# Mutating a nanobody against a DUF4833 protein

The starting design is a 115-residue nanobody that sits across a helix and neighbouring loops of its target, a DUF4833 domain-containing protein from Weeksellaceae. All structures and outcomes here are computed, and none comes from an assay.

Target sequence: MKSIYLLPLILFSIFVQAQKGYPTPPTSTNRLFYIQHNESKNTFVYDAIFSTKEHLDEQNPVNIYRILYEANGEKKTLTAIQKKLAYGLKIKKKEKNVFLLTLVSYPSQQLILKLNAKKHPVVLTTVNGKEMTLNRVFLKKKSGTGGLSVKLDYILFHGTDKNGNSIQEKIIL

Starting nanobody: QLQLVESGGGLVQAGGSMRLSCAASRNIEVIAVGWHRQAPGKQRELVAKILLDEPEYADSVKGRFTISRDNTKNTVYLQMNSLKVEDTAVYYCAAYVFKTRKNYWGQGTQVTVSS

Co-folded model of the target and the binder:
């Protein structure tokens, strides 16, 4: 009887909701979040960098790379223009193991990188008044019928709340 | 002021290959470059683009068409292999320019695939 209660708690505590039809990157203890969009399965991954077991790297606390799921699943770094215009971060250290992150393409959304109570790196953010530990961002790009301009219909933020429950919040643009 | 000029179109047999070129009148920093096409009686549709250095393709051309760019020549290419009659259309080059945040279009080049 009591062992049954542990199974439901385990199933709830660590759950990442994948978008239907999109791959989920392999798990990593340093995983912060990843970004996907509706025009490709290629995925932009954000992992923490530690200088020691207990300290995030003060100069460069985040590694950003692509997984090319539209090809052979190869990992590649960001191109210069991807870093400068879309998927790069501006990073400001606030204190030891605490950083303010902003995406260069959406700087109004503040992300806080820190260690949780279990010393795992997490990114916290608030969307529509709801706090989450972020794990996925999905960009819905408008159709290209009016040209090649990049316009978004909405952004989905996927994460977990303080109780470990999966939540998602949409920003319509 | 910025001009895009397509070339390389024409008549080709089904199963054949063709390469389209799009030359820009000057060196520009672009967010995206690509190709659209419009068949008679149909709406213009995206065929392929390079967006933030990432090529993307319409499902109907994946595996058959390849977009590439040569920045030294300010030129974008569309290599079209295994052509089908349904690929018959006017093909338009487009660029979304970083500095102006505007789309620029070429005049189009006809591609006709005969059976």
């Amino acid at each position: 009887m009591k062992s049954i209660y542990l199974l439901p708690l385990i199933l709830f505590s660590i759950f990442v909701q994948a978008q239907k039809g999109y791959p989920t990157p392999p798990t990593s203890t340093n995983r912060l979040f990843y970004i996907q969009h509706n025009e490709s399965k290629n995925t932009f991954v954000y992992d923490a960098i530690f200088s020691t077991k207990e300290h995030l790297d003060e100069q460069n606390p985040v590694n950003i790379y692509r997984i090319l799921y539209e090809a052979n699943g190869e990992k590649k770094t960001l191109t210069a223009i991807q870093k400068k215009l879309a998927y790069g971060l501006k990073i400001k250290k606030k204190e030891k193991n605490v950083f303010l992150l902003t995406l260069v393409s959406y700087p109004s959304q503040q992300l806080i990188l820190k260690l949780n109570a279990k010393k795992h790196p997490v990114v916290l953010t608030t969307v529509n008044g709801k706090e989450m530990t972020l794990n996925r961002v999905f960009l819905k790009k408008k159709s290209g019928t009016g040209g090649l301009s990049v316009k978004l219909d909405y952004i989905l933020f996927h994460g977990t709340d303080k109780n470990g429950n999966s939540i998602q919040e949409k920003i319509i643009l | 002021q910025l001009q895009l000029v397509e070339s390389g179109g024409g008549l080709v047999q089904a199963g054949g290959s063709m390469r389209l070129s799009c030359a820009a009148s000057r060196n520009i920093e672009v967010i995206a470059v690509g190709w659209h096409r419009q068949a008679p009686g149909k709406q213009r549709e995206l065929v392929a683009k390079i967006l933030l250095d990432e090529p993307e393709y319409a499902d109907s051309v994946k595996g058959r068409f390849t977009i590439s760019r040569d920045n030294t020549k300010n030129t974008v290419y569309l290599q079209m292999n295994s052509l089908k009659v349904e690929d018959t259309a006017v093909y338009y080059c487009a660029a979304y320019v970083f500095k102006t945040r505007k789309n620029y279009w070429g005049q189009g080049t006809q591609v006709t695939v005969s059976s």

Numbering runs sequentially along each chain, without an antibody scheme. The binder's Ile31, Leu52 and Phe98, from its loops CDR1, CDR2 and CDR3 respectively, rest against Leu85 on the target's helix. Its Ala32, His36, Lys49, Ala94 and Tyr96 surround Leu148 on a target loop. CDR2 also makes polar contacts with the target's Glu39, Asn42 and Thr79.

Each trial mutates the running best, which at first is this design.

## Aspartate 53 to valine

Should we expect valine here to weaken binding? Yes, far weaker binding is predicted. Asp53, in CDR2, hydrogen-bonds to the target's Thr79 and lies against Ile81. Valine's side chain cannot make that bond, which may be why the variant has no reliable placement on the target.

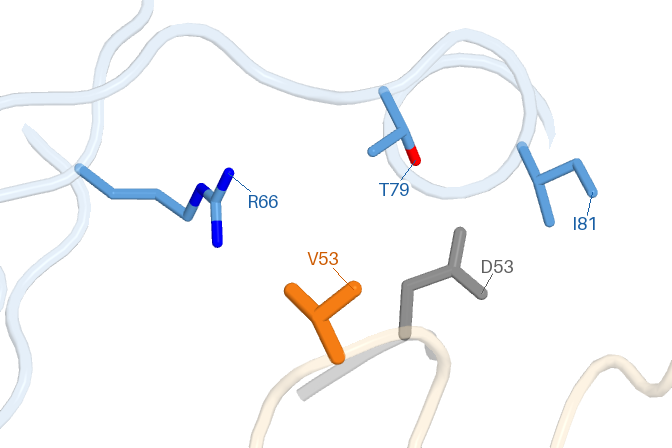
Aspartate 53 to valine, with the old side chain in gray, the new one in orange, and target residues Arg66, Thr79 and Ile81 in blue. Only one of the repeated predictions is pictured each time, with dashes for its possible hydrogen bonds; only those that persist from model to model count as bonds in the text.

## Aspartate 53 to serine

What's the verdict on serine at the same spot? Unfavourable, with much weaker predicted binding and no trustworthy pose. Serine can hydrogen-bond, but it is shorter than aspartate and uncharged, so polarity alone seems insufficient beside the target's Thr79.

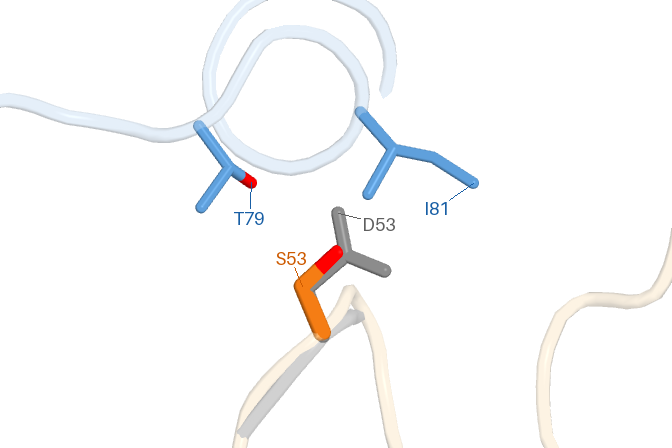
Aspartate 53 to serine, overlaid on the earlier design's pose, with target residues Thr79 and Ile81.

## Valine 33 to phenylalanine

Is phenylalanine at this CDR1 position worth having? Probably not, as binding is predicted to fall sharply. Val33 only grazes the target's Leu148. A bulky ring might disturb the nanobody's own packing, but the modelled complex is too uncertain to say.

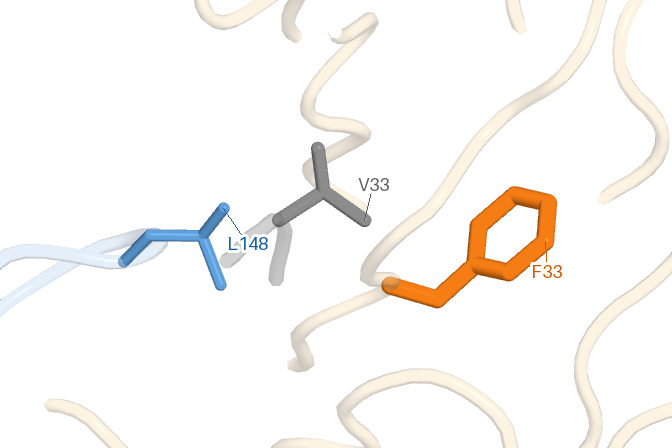
Valine 33 to phenylalanine, with the target's Leu148.

## Lysine 49 to tyrosine

Does tyrosine here make a tighter or looser binder than the running best? Far looser, by prediction. Lys49, in CDR2, forms a salt bridge with the target's Glu39 while leaning on Leu148. The variant has no dependable pose, plausibly because tyrosine brings bulk without the positive charge.

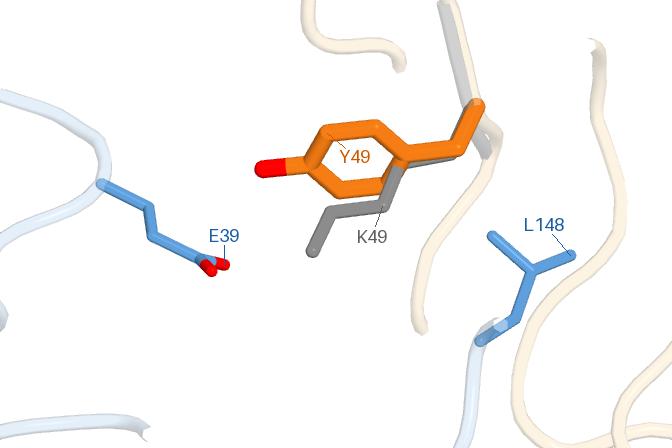
Lysine 49 to tyrosine, superimposed on the earlier design's pose, with target residues Glu39 and Leu148.

## Leucine 52 to phenylalanine

How does binding shift, if at all, with phenylalanine at 52? It is predicted to shift upward, and this variant becomes the running best.

Leu52, in CDR2, touches Ile81 and Leu85 on the target's helix and makes a backbone hydrogen bond to Gln82. Phenylalanine keeps these contacts and also reaches Ala86. Fuller coverage of this hydrophobic patch probably explains the gain, even though the binder's Glu54 loses its packing against target Asn42.

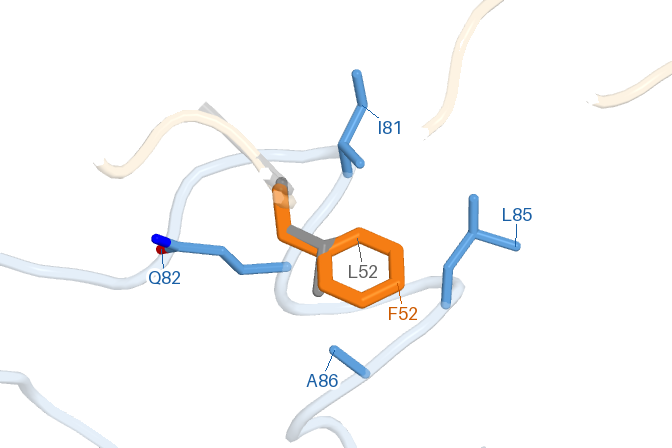
Leucine 52 to phenylalanine, with target residues Ile81, Gln82, Leu85 and Ala86.

## Lysine 49 to histidine

What is predicted for binding with histidine at 49? Decline, and a steep one, with no credible pose. Histidine is shorter than lysine and mostly neutral at physiological pH, so it is unlikely to preserve the salt bridge to the target's Glu39.

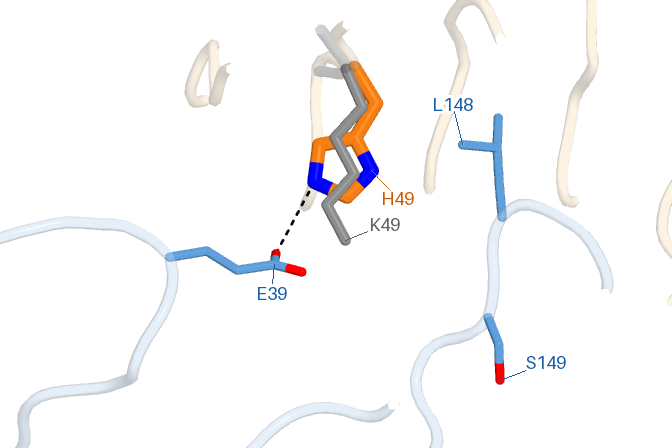
Lysine 49 to histidine, with target residues Glu39, Leu148 and Ser149.

## Glycine 34 to serine

Would one anticipate poorer binding with serine at this CDR1 position? Yes, much poorer binding is anticipated. Gly34 lies just within reach of the target's Leu148. Even a small side chain may crowd that leucine, although the variant's placement is too doubtful to confirm it.

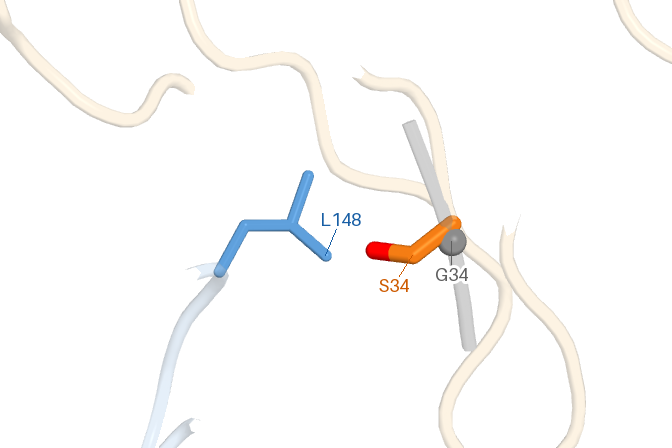
Glycine 34 to serine, with the target's Leu148.

## Leucine 51 to isoleucine

What's the verdict on swapping this CDR2 leucine for its isomer? Unfavourable, with weaker binding predicted. In the running best, Leu51 nestles against the target's Lys141 and Val150, whereas isoleucine merely brushes them and Ser149. Moving the branch closer to the backbone appears to loosen the fit.

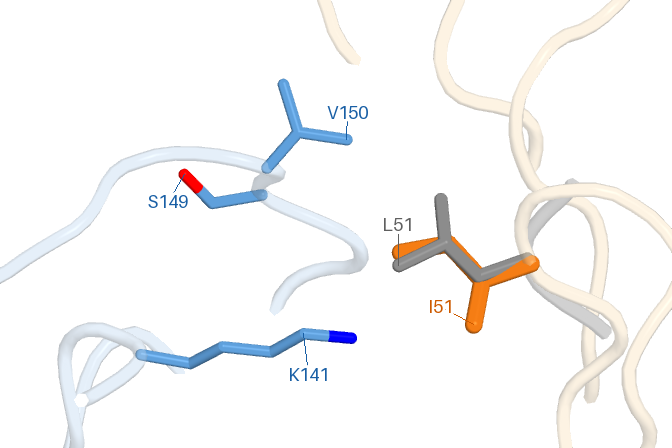
Leucine 51 to isoleucine, with target residues Lys141, Ser149 and Val150.

## Glutamate 54 to glutamine

Is glutamine at 54 worthwhile? Probably not, since a large drop in binding is predicted. Glu54, in CDR2, hydrogen-bonds to the target's Asn42. Glutamine has nearly the same shape yet gives no convincing pose, suggesting that the carboxylate's charge or its hydrogen-bond acceptors matter.

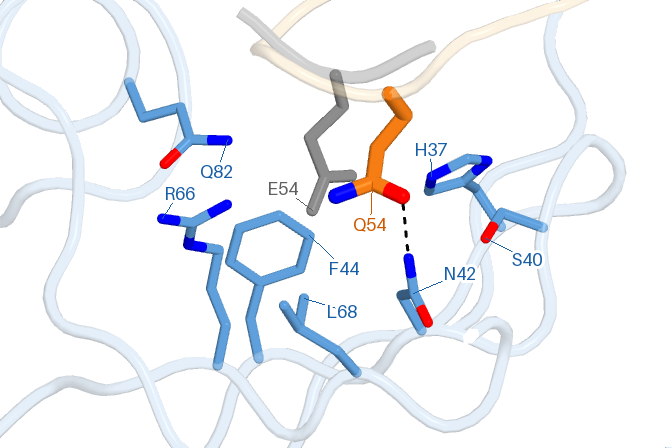
Glutamate 54 to glutamine, with target residues including His37, Asn42, Phe44 and Arg66.

## Alanine 32 to valine

Is binding tighter or looser with valine at 32? It is computed to be much looser. Ala32, in CDR1, sets its methyl group against the target's Leu148. Valine's contacts cannot be assigned reliably, but it may take up room that the leucine needs.

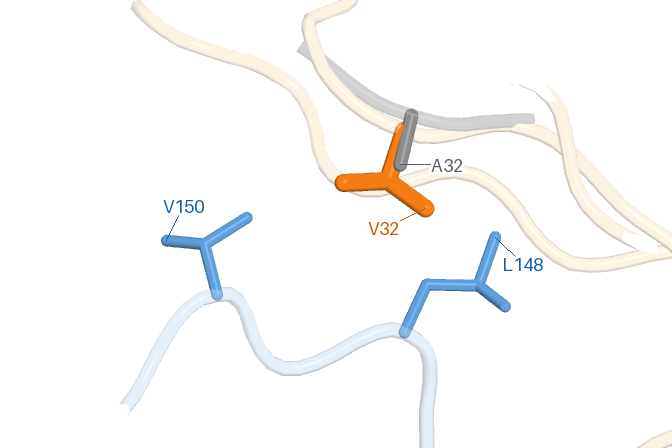
Alanine 32 to valine, laid over the earlier design's pose, with target residues Leu148 and Val150.

## Aspartate 53 to isoleucine

Which way, if any, does isoleucine at 53 move binding? Far downward in the prediction, leaving the pose unresolved. Like valine, it cannot replace the hydrogen bond to the target's Thr79. Taken with serine, these mutations suggest a specific preference for aspartate's carboxylate.

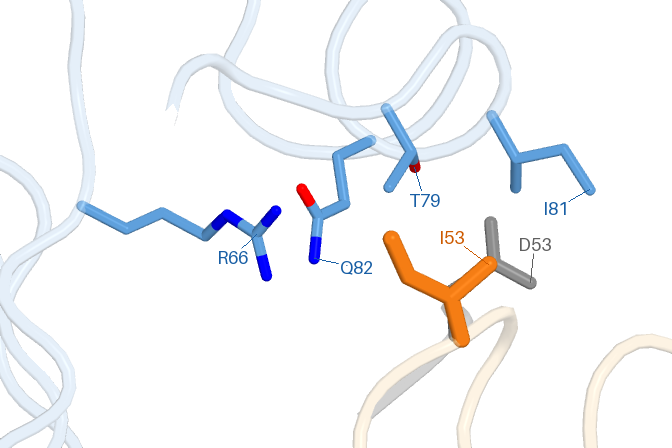
Aspartate 53 to isoleucine, overlaid on the earlier design's pose, with target residues Arg66, Thr79, Ile81 and Gln82.

## Glutamate 56 to phenylalanine

What verdict sums up the predicted effect of phenylalanine at 56? Improvement, and the mutation joins Phe52 in the running best.

Glu56, in CDR2, forms a salt bridge with the target's Lys141, but also presses against the negatively charged Glu39. Phenylalanine gives up the bridge and keeps the Glu39 contact without the repulsion. Meanwhile, the binder's Glu54 gains contact with target Phe44. Relief from the like charge plausibly outweighs the lost bridge.

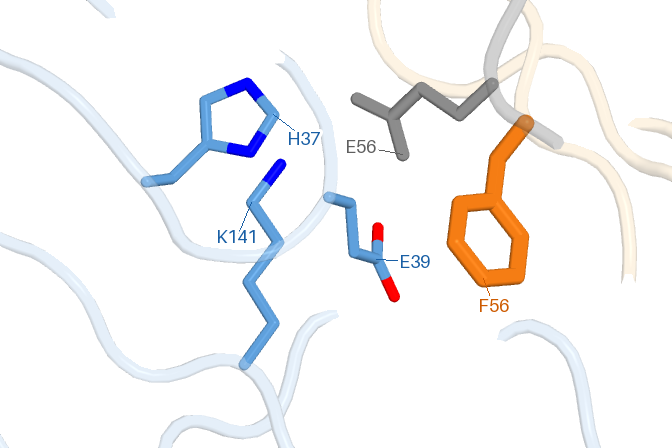
Glutamate 56 to phenylalanine, with target residues His37, Glu39 and Lys141.

## Alanine 94 to glycine

Should glycine at this CDR3 position bind less well? No, comparable binding is expected, and Ala94 stays. Without the methyl group, position 94 hardly meets the target's Leu148, and binder Ala32 also loses its packing there. Gains elsewhere may compensate: binder Glu29 forms a salt bridge with target Lys84, and binder Leu51 meets target Val150.

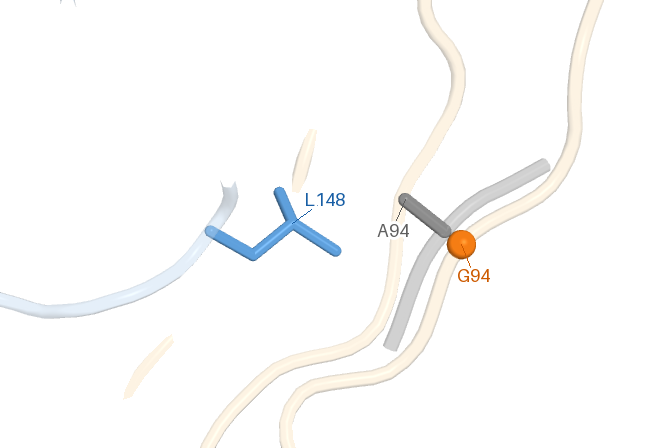
Alanine 94 to glycine, with the target's Leu148.

## Phenylalanine 56 to tyrosine

What's the verdict on tyrosine at 56? Neutral: predicted binding is about the same, so Phe56 remains. Either ring rests on the target's Glu39, while contact with target Ile81 passes from the binder's Phe52 to its Asp53. The added hydroxyl seems to offer little.

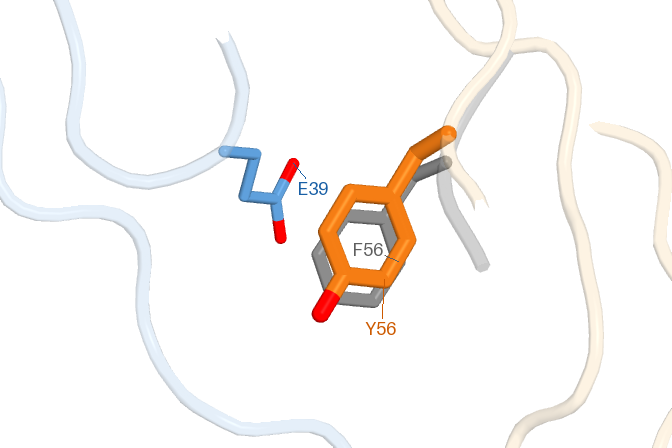
Phenylalanine 56 to tyrosine, with the target's Glu39.

## Lysine 49 to glycine

Is it worth trimming Lys49 to glycine? Probably not; predicted binding falls a long way, and no firm pose emerges. Glycine has no side chain to offer the target's Glu39 or Leu148. Since tyrosine and histidine also fare poorly, the likely common cause is losing lysine's long, charged arm.

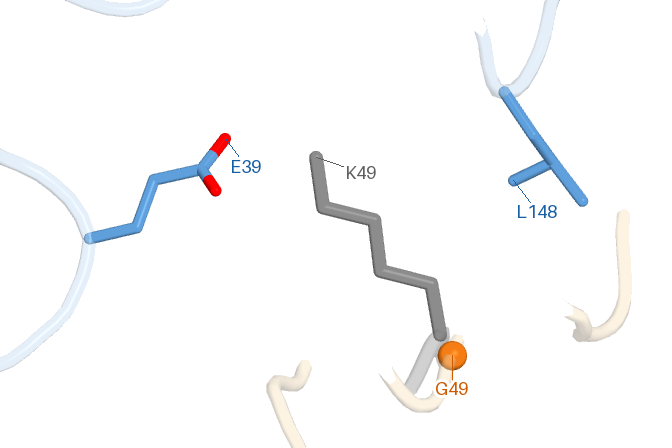
Lysine 49 to glycine, placed on the earlier design's pose, with target residues Glu39 and Leu148.

## Tyrosine 96 to leucine

Is the variant with leucine at 96 a tighter or looser binder? Tighter, according to the prediction, and it becomes the running best.

Although Tyr96, in CDR3, sits against the target's Leu148 in the starting design, by this stage it only skims it. Leucine restores close contact, probably because its smaller, branched side chain fits there better than a flat ring.

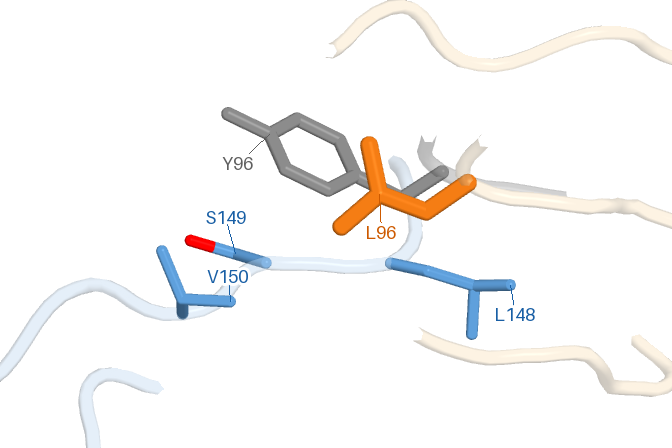
Tyrosine 96 to leucine, with target residues Leu148, Ser149 and Val150.

## Phenylalanine 98 to glutamine

Does binding shift with glutamine at 98? No appreciable shift is predicted, and Phe98 is kept. This CDR3 ring lies against the target's Lys84 and Leu85. Glutamine retains the Leu85 contact, and binder Leu96 picks up target Ser149, so a ring appears dispensable here.

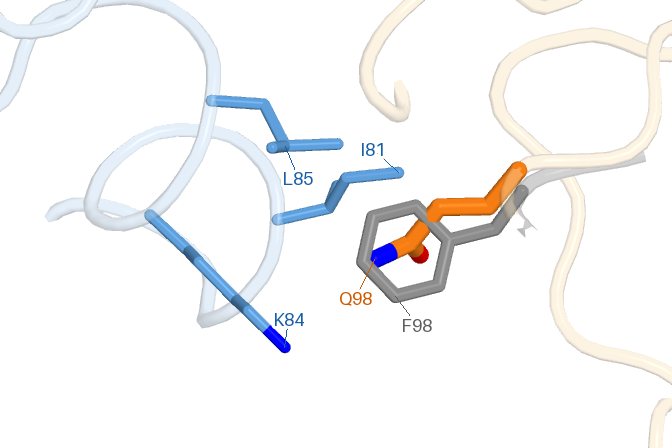
Phenylalanine 98 to glutamine, with target residues Ile81, Lys84 and Leu85.

## Leucine 96 to valine

What does valine at 96 mean for predicted binding? Decline, so Leu96 stays. Valine still touches the target's Leu148 and adds Val150, which also gains contact with binder Ile31 but loses binder Phe52. These contacts do not clearly explain the drop.

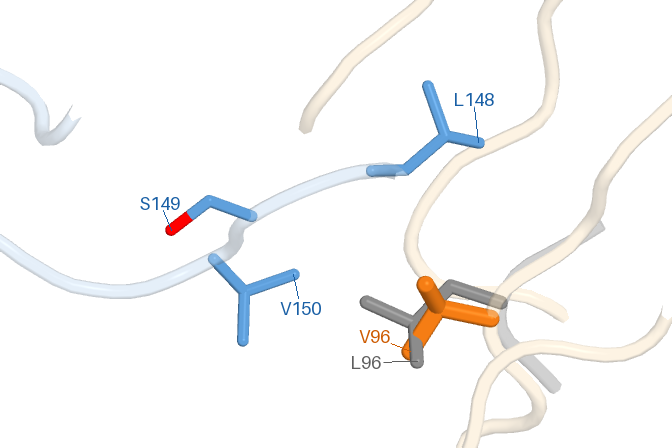
Leucine 96 to valine, with target residues Leu148, Ser149 and Val150.

## What this target wants from a binder

The best design overall combines leucine 52 to phenylalanine, glutamate 56 to phenylalanine and tyrosine 96 to leucine. It is predicted to bind far better than the start, with a confidently modelled interface.

Final nanobody: QLQLVESGGGLVQAGGSMRLSCAASRNIEVIAVGWHRQAPGKQRELVAKILFDEPFYADSVKGRFTISRDNTKNTVYLQMNSLKVEDTAVYYCAALVFKTRKNYWGQGTQVTVSS

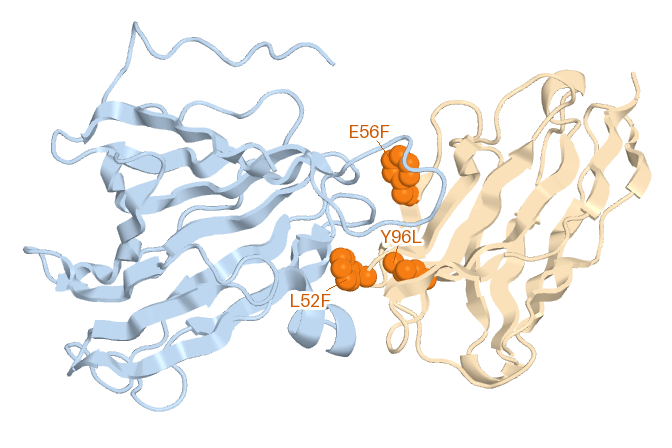
The whole final complex, with the target in pale blue, the binder in pale orange and the side chains that differ from the start as orange spheres.

The predictions favour a close hydrophobic fit in two places. On the target's helix, phenylalanine at binder position 52 covers Leu85 and Ala86. Around the target's Leu148, they favour leucine at binder position 96 and small residues at 32 and 34.

In CDR2, they favour keeping Lys49 for the target's Glu39, Asp53 for its Thr79, and Glu54 for its His37 and Asn42. Binder position 51 does better with leucine than isoleucine, and 56 with an uncharged ring, either phenylalanine or tyrosine, than with glutamate. Glycine at 94 and glutamine at 98 are each tolerated.

The things to avoid, by these predictions, are extra bulk at binder positions 32 to 34, loss of the charged side chains at 49, 53 and 54, and a negative charge facing the target's Glu39.